A binder for SoxZ, a thiosulfate oxidation carrier complex protein from Alphaproteobacteria, faced a site built largely of β-strands. Such a surface poses a double problem: backbone groups that lose their water need new hydrogen-bond partners, while a mixture of nonpolar and charged side chains needs compatible neighbours.

Target sequence: MKKPPRIKLPEAINPGQIIEVKTLATHVMETGNRKDGTGKIIPRNIIHTFTATFEGEEVFSATLGSGIAANPYIAFFMKVPGPGTLTLTWLDDAGTTTVEKVPLSVA

Starting minibinder, 65 residues: MEIYAYVEDGTLNVYLDDGSVYTAPYPYYDEDDDVKIVTVPFEVDDVPWRVVIVSSDNDDYNDFN

Structure prediction before any mutation:
Amino acid sequence: MKKPPRIKLPEAINPGQIIEVKTLATHVMETGNRKDGTGKIIPRNIIHTFTATFEGEEVFSATLGSGIAANPYIAFFMKVPGPGTLTLTWLDDAGTTTVEKVPLSVA
Amino acid sequence: MEIYAYVEDGTLNVYLDDGSVYTAPYPYYDEDDDVKIVTVPFEVDDVPWRVVIVSSDNDDYNDFN
């Protein structure tokens, strides 16, 4: 099942403004502690790295450990000096990298 | 800003890159919200920060609107 991450930004952004970026990933966040119906351990698969980069500069990153529940919601603040592209990256234990590029316009 | 966040024994632990550690119950349920918010109060370059790491089994889309 594939669902793209959802990203929410303020409707209007002024140059130099501090904004909140809201992100919601769809991910099982499998702990590695759960057993299937035959008693076998289901392998761990979590998003362990989230990175936000604006025009080549990292503005936020998070390393997630065990216990973070499914469909993680991560929100952070950043300063927006001018227009540009915000790149969001989620990397999980399966080696899947999900990338969302979000153009930011300023008024 | 870089953070490391994990849950142990029902407690969310958030480590900041300056060595600060913040904790909160996890999952944190606020009966008025579909999204459980853990706010970590800190400032970097006059920017207020909070970290929101939550899950809602039932209302993920509602929390986004």

All structures and binding outcomes described here were computed, and none was measured. Each variant was made from the template, meaning the best design up to that point, and compared with it. Substitutions were always in the binder.

## Variant 1: Tyr4→Arg

Tyr4, in the binder's first strand, lay against target Thr63 and Gly65. With arginine there, predicted affinity was lower, and the starting design remained the template. The variant could not be placed reliably on the target, so its contacts offered no explanation.

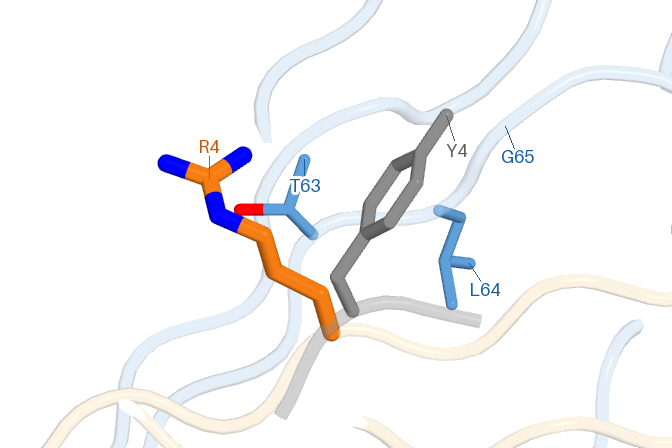
Tyr4→Arg laid onto the template's pose, with the old side chain gray, the new one orange, and target Thr63, Leu64 and Gly65 blue. The close-ups each come from a single predicted structure, whose polar contacts are dashed; the text counts only contacts that most of the models share.

## Variant 2: Val7→His/Val47→His

Val7, in the first strand, shared a backbone hydrogen bond with target Ser66 and touched Gly67, while Val47, in the sixth, met target Ile18. The variant underperformed badly in silico, and its binding geometry was uncertain. Larger, polar rings may have fitted poorly, though either substitution could have been responsible.

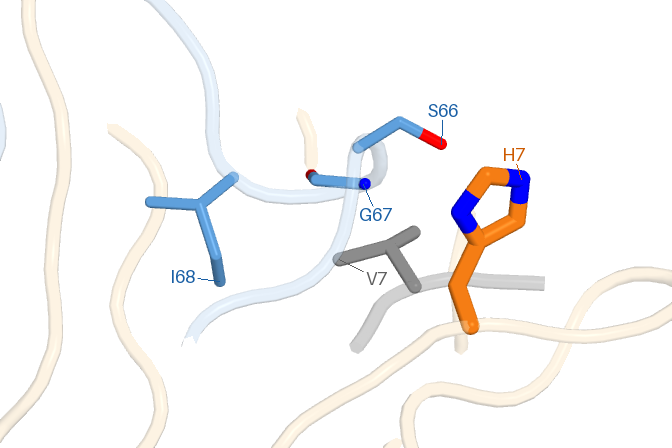
Val7→His with target Ser66, Gly67 and Ile68.

## Variant 3: Leu12→Ile

Leu12, in the second strand, only grazed target Ile68. Its isomer left predicted affinity essentially unchanged and was not kept. Ile12 made the same marginal contact, which may explain the tolerance, although binder Tyr4 and Trp49 lost their respective contacts with target Gly65 and Phe60.

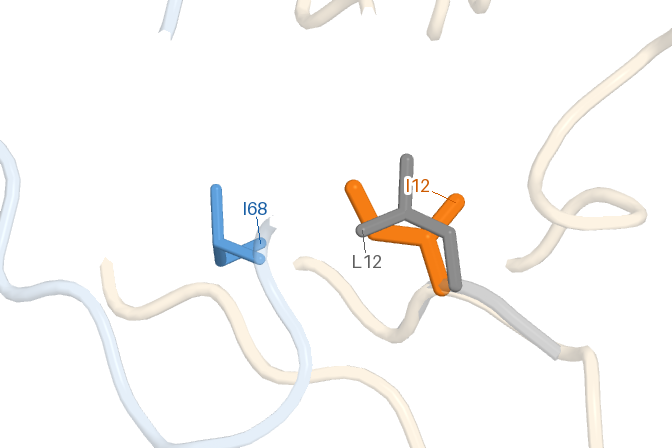
Leu12→Ile beside target Ile68.

## Variant 4: Glu2→Lys

Glu2, just ahead of the first strand, held its negative charge close to that of target Glu58. The lysine variant outperformed the starting design in silico and became the template.

Lys2 rested against target Glu58 and formed a salt bridge with it, so turning repulsion into attraction was the likely benefit. The binder also shifted along the target strand. Its Met1 gave up backbone hydrogen bonds to target Val59 and Ser61, which gained bonds to binder Ile3 and Ala5, respectively. Ala5 also picked up a contact with target Phe60 as Met1 lost its own.

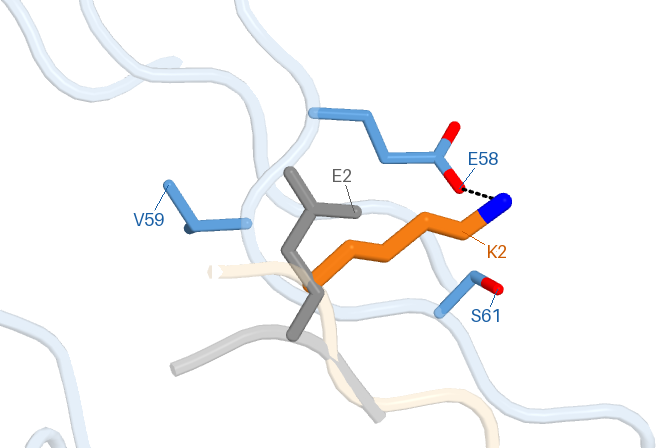
Glu2→Lys with target Glu58, Val59 and Ser61, the old binder laid onto the new pose.

## Variant 5: Ala5→Arg/Tyr61→His

Ala5 sat against target Phe60 and Ala62, its backbone hydrogen-bonded to Ser61 and Thr63. Binder Tyr61, in the C-terminal loop, touched target Tyr73. Together the substitutions were expected to hurt severely, and no dependable complex emerged. Arginine was plausibly too large for the space around the alanine's methyl group, but its effect was not separated from the histidine's.

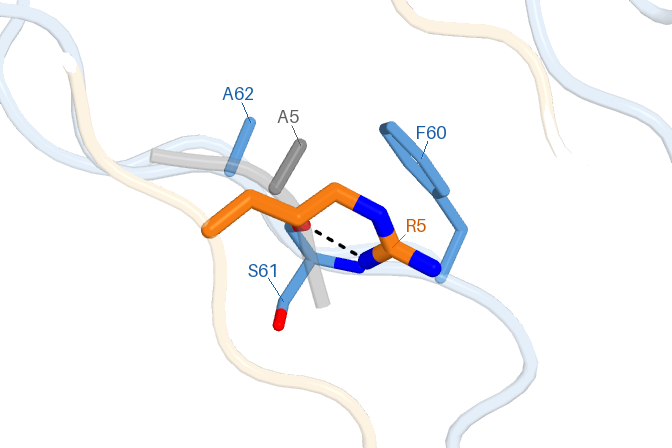
Ala5→Arg with target Phe60, Ser61 and Ala62.

## Variant 6: Tyr61→Phe

This substitution removed only the hydroxyl from the ring that leaned on target Tyr73. Predicted affinity stayed about level, and the template was retained. Phe61 preserved the contact, suggesting that the hydroxyl contributed little. Elsewhere, binder Tyr29 gained a contact with target Ala69.

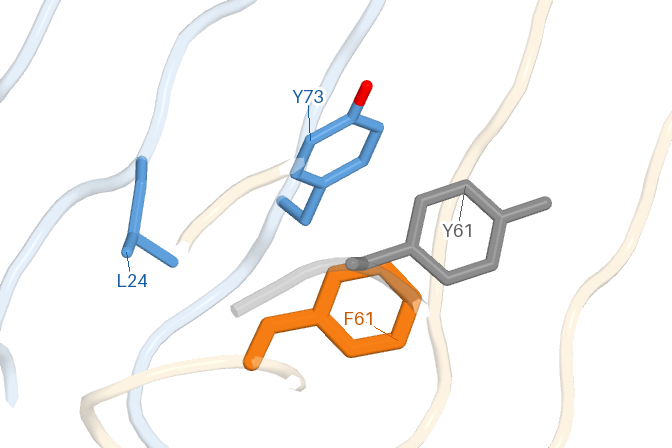
Tyr61→Phe with target Leu24 and Tyr73, the old binder laid onto the new pose.

## Variant 7: Ile3→Glu

Ile3 paired its backbone with target Val59 and Ser61 and laid its side chain on Phe60. Predicted affinity was far lower with glutamate, and the binder's position was unresolved. A carboxylate is costly to strip of water beside a phenyl ring, and glutamate also favors strands less than isoleucine does. Both effects may have contributed.

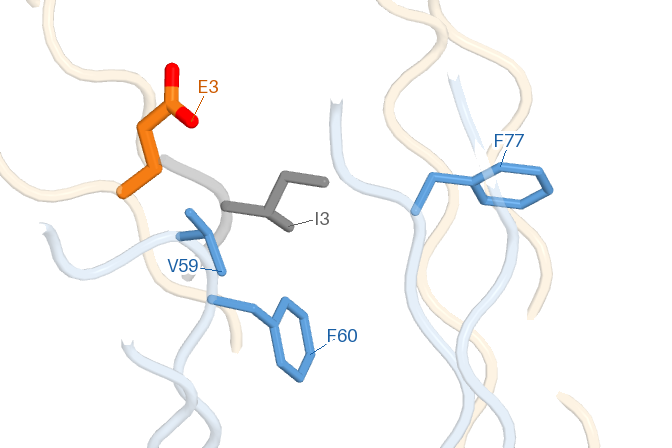
Ile3→Glu with target Val59, Phe60 and Phe77.

## Variant 8: Val7→Asn/Pro48→Phe

In this template, Val7 made a backbone hydrogen bond to target Thr63 and touched Ile68, while Pro48, in the sixth strand, brushed target Phe77. The pair underperformed in silico.

Asn7 lay against target Gly67 and hydrogen-bonded to its backbone, whereas Phe48 found no lasting partner. The binder shifted, restoring its original Met1 contacts and separating its Lys2 from target Glu58 and its Ala5 from target Phe60. Slipping back toward the starting alignment probably cost more than the new hydrogen bond supplied.

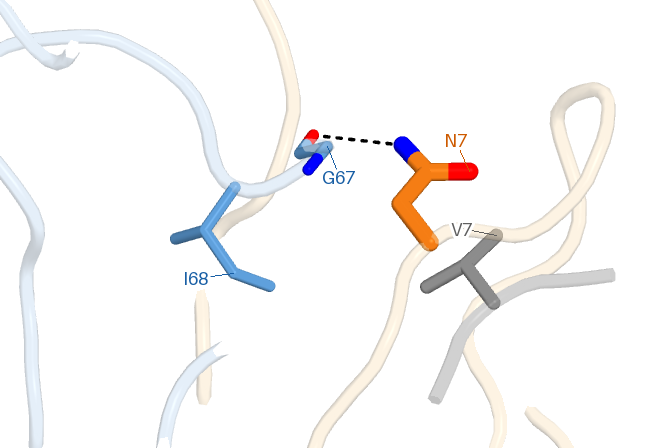
Val7→Asn with target Gly67 and Ile68, the old binder laid onto the new pose.

## Variant 9: Tyr6→Ile

Tyr6, in the first strand, rested on target Thr63. Isoleucine was expected neither to help nor to hurt, and was not adopted. It reached the same threonine, so an aromatic ring seemed unnecessary here.

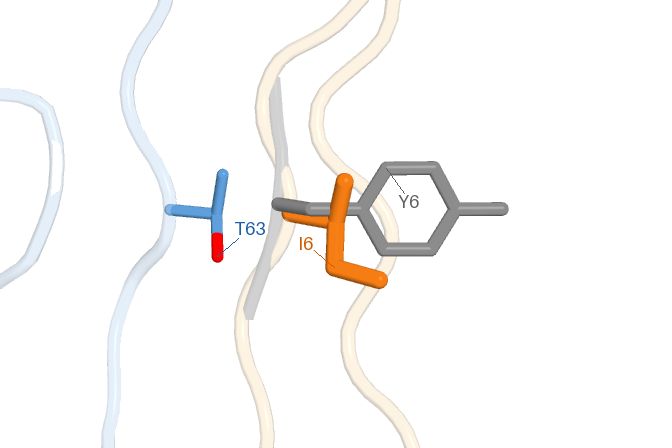
Tyr6→Ile beside target Thr63.

## Variant 10: Ile3→Asn/Tyr4→Gln

Ile3 covered target Phe60 between its backbone bonds to Val59 and Ser61, while binder Tyr4 now only skimmed target Ser61. The two amides gave much lower predicted affinity, with no trustworthy placement. Loss of nonpolar contact at position 3 would agree with variant 7, although Gln4 may have shared the blame.

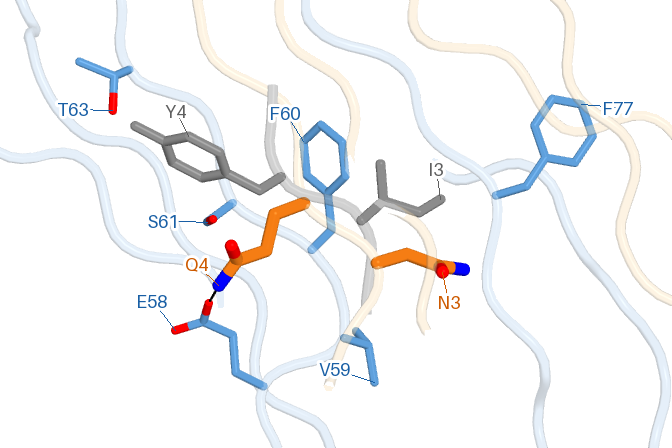
Ile3→Asn/Tyr4→Gln with target Glu58, Val59, Phe60, Ser61, Thr63 and Phe77.

## Variant 11: Tyr4→Thr/Ala5→Asn

Here the tyrosine near target Ser61 was replaced along with the alanine tucked against target Phe60 and Ala62. In silico, the variant underperformed by a wide margin and yielded no reliable bound arrangement. Asparagine may have been too large and polar for position 5, but neither substitution was tried alone.

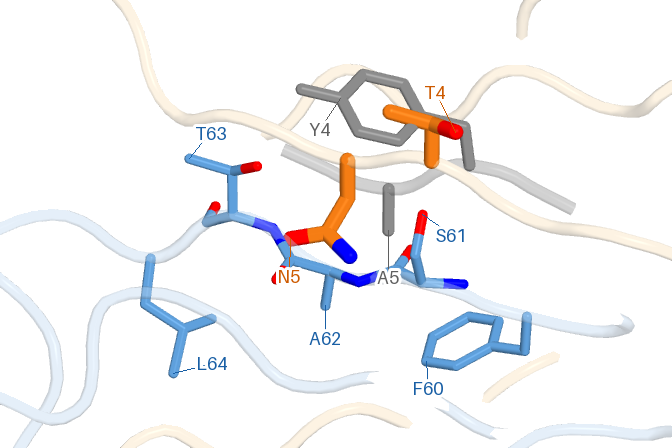
Tyr4→Thr/Ala5→Asn laid onto the template's pose, with target Phe60 through Leu64.

## Variant 12: Met1→Arg/Asp63→Leu

Near opposite ends of the binder, Met1 lightly contacted target Val59, and Asp63 made a hydrogen bond through its backbone to target Lys8. Predicted affinity hardly moved, and the template stood. Arg1 only grazed target Glu58 and Val59, forming no salt bridge. Leu63 met target Tyr73 as binder Tyr61 lost it, perhaps an even exchange.

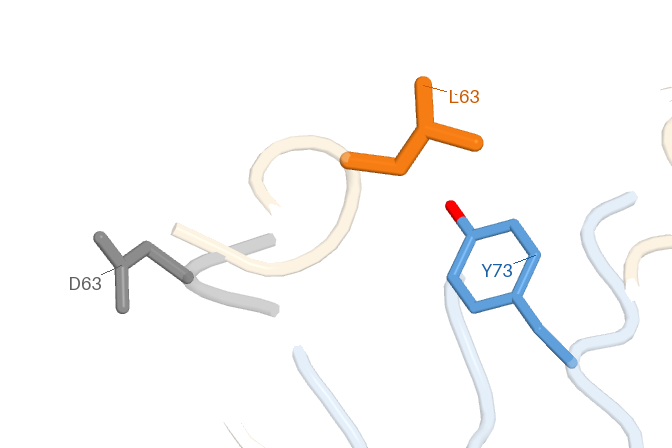
Asp63→Leu with target Tyr73, the old binder laid onto the new pose.

## Variant 13: Ala5→Gly

Glycine removed the methyl group that faced target Phe60 and Ala62. This alone was expected to hurt greatly, and the complex became ill-defined. Glycine can make the same backbone hydrogen bonds as alanine, so the likelier causes were lost nonpolar contact and a more flexible strand.

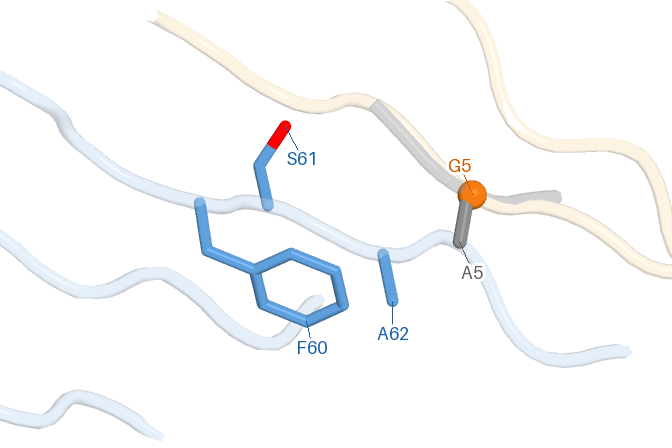
Ala5→Gly with target Phe60, Ser61 and Ala62.

## Variant 14: Tyr26→Phe/Asn62→Asp

Both positions lay in binder loops, Tyr26 against target Ile68 and Asn62 just within reach of target Arg6. The variant roughly matched the template in silico and was set aside. Phe26 kept the ring's contact, and binder Asp59 gained one with target Asn71. Asp62 had no persistent partner, so placing an acid near an arginine was apparently not enough to make a salt bridge.

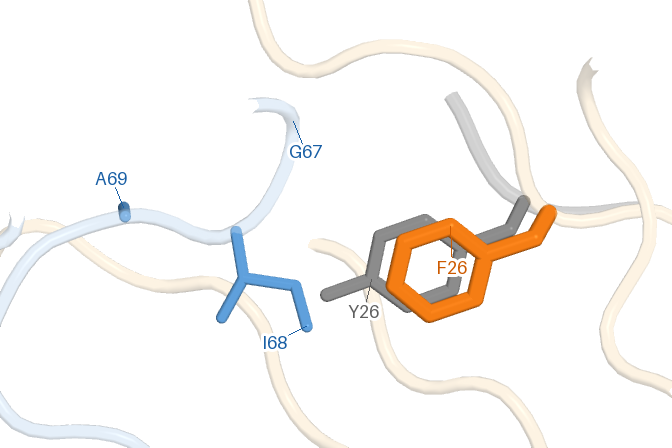
Tyr26→Phe with target Gly67, Ile68 and Ala69.

## Variant 15: Val38→Trp

Val38, in the fifth strand, had no consistent contact with the target. With tryptophan, predicted affinity was far higher, and this variant became the template.

Trp38 reached target Ile68, probably because its broad indole spanned a gap that valine could not. Binder Val7 gained a backbone hydrogen bond with target Gly65, and binder Ser55 met target Ile68 and bonded to the backbone of Ala69. This closer fit around the target loop seemed to outweigh the contacts that binder Tyr26 and Tyr61 lost with target Ile68 and Tyr73, respectively.

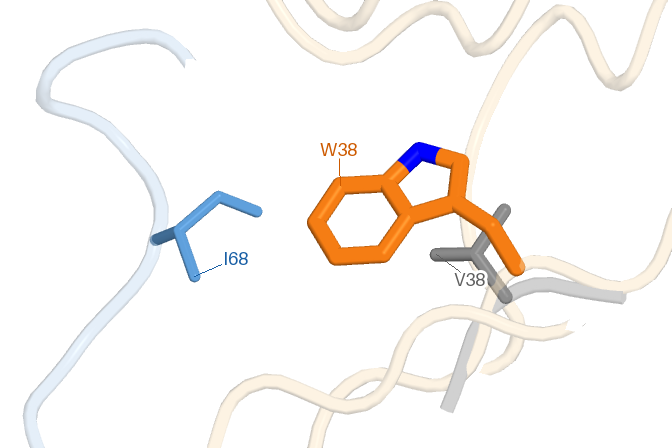
Val38→Trp beside target Ile68.

## Variant 16: Tyr4→Arg/Asp63→Pro

In the new template, Tyr4 lay on target Ser61 and Thr63 and hydrogen-bonded to the latter, while Asp63 had no stable target partner. The double substitution outperformed the template in silico and was kept.

Arg4 merely brushed target Ser61, but Pro63 settled against target Leu24 and Tyr73. Proline may have added nonpolar contact while stiffening the binder's tail. Tyr4→Arg alone had lowered predicted affinity in variant 1, but on a different template, so its contribution here remained unknown.

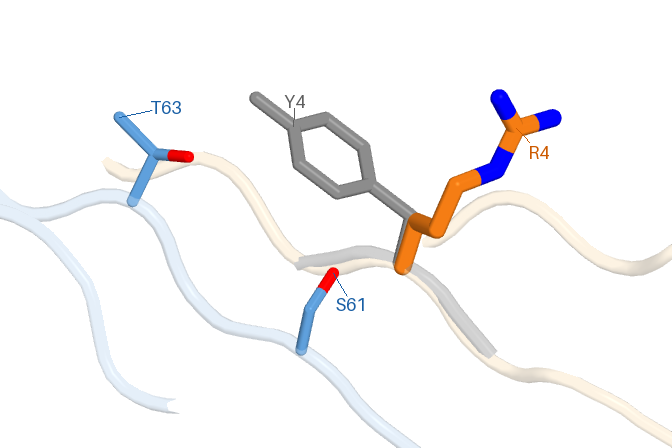
Tyr4→Arg with target Ser61 and Thr63.

## What the predictions favored

Variant 16 was the best design overall, carrying Glu2→Lys/Tyr4→Arg/Val38→Trp/Asp63→Pro. Its predicted affinity was far higher than that of the starting design, and its interface was modelled with confidence.

Final sequence: MKIRAYVEDGTLNVYLDDGSVYTAPYPYYDEDDDVKIWTVPFEVDDVPWRVVIVSSDNDDYNPFN

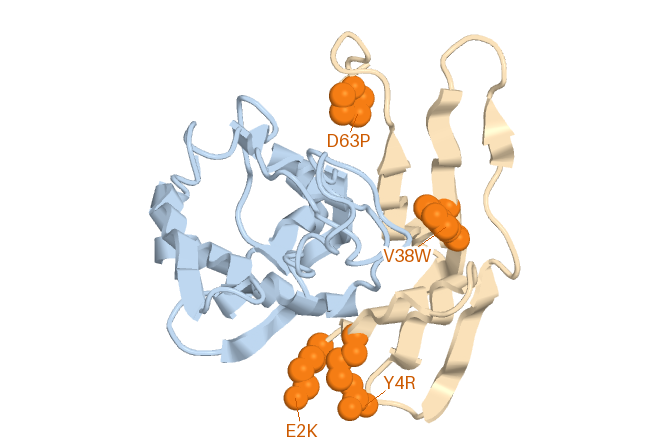
The final complex, with the target pale blue, the binder pale orange, and side chains that differ from the start as orange spheres.

The predictions favored a binder strand whose positions 3, 5 and 7 paired with the target backbone from Val59 to Gly65. The preferred side chains were nonpolar: isoleucine at 3 and a small alanine at 5 against target Phe60, and valine at 7 against target Ile68. Single substitutions supported a positive charge at position 2 and a large aromatic at 38, facing target Glu58 and Ile68, although Lys2 ended with a contact rather than a salt bridge.

The sixth strand, mostly left unvaried, supplied another attachment. Its Val52 and Val54 paired with the backbone of target Ala75 and Tyr73, its Val47, Trp49 and Val51 together covered target Ile18, Phe60, Phe77 and Met78, and its Arg50 formed a salt bridge with target Glu20. In the tail, the nonpolar rings of Pro63 and Phe64 lay over target Leu24 and Tyr73.

Binder positions 6, 12, 26 and 61 tolerated the nonpolar replacements tried. The predictions disfavored an acid at 2 or 3 and glycine at 5. With less certainty, because the substitutions came in pairs, they also argued against polar residues at 3, 7 and 47 and larger polar or charged ones at 5.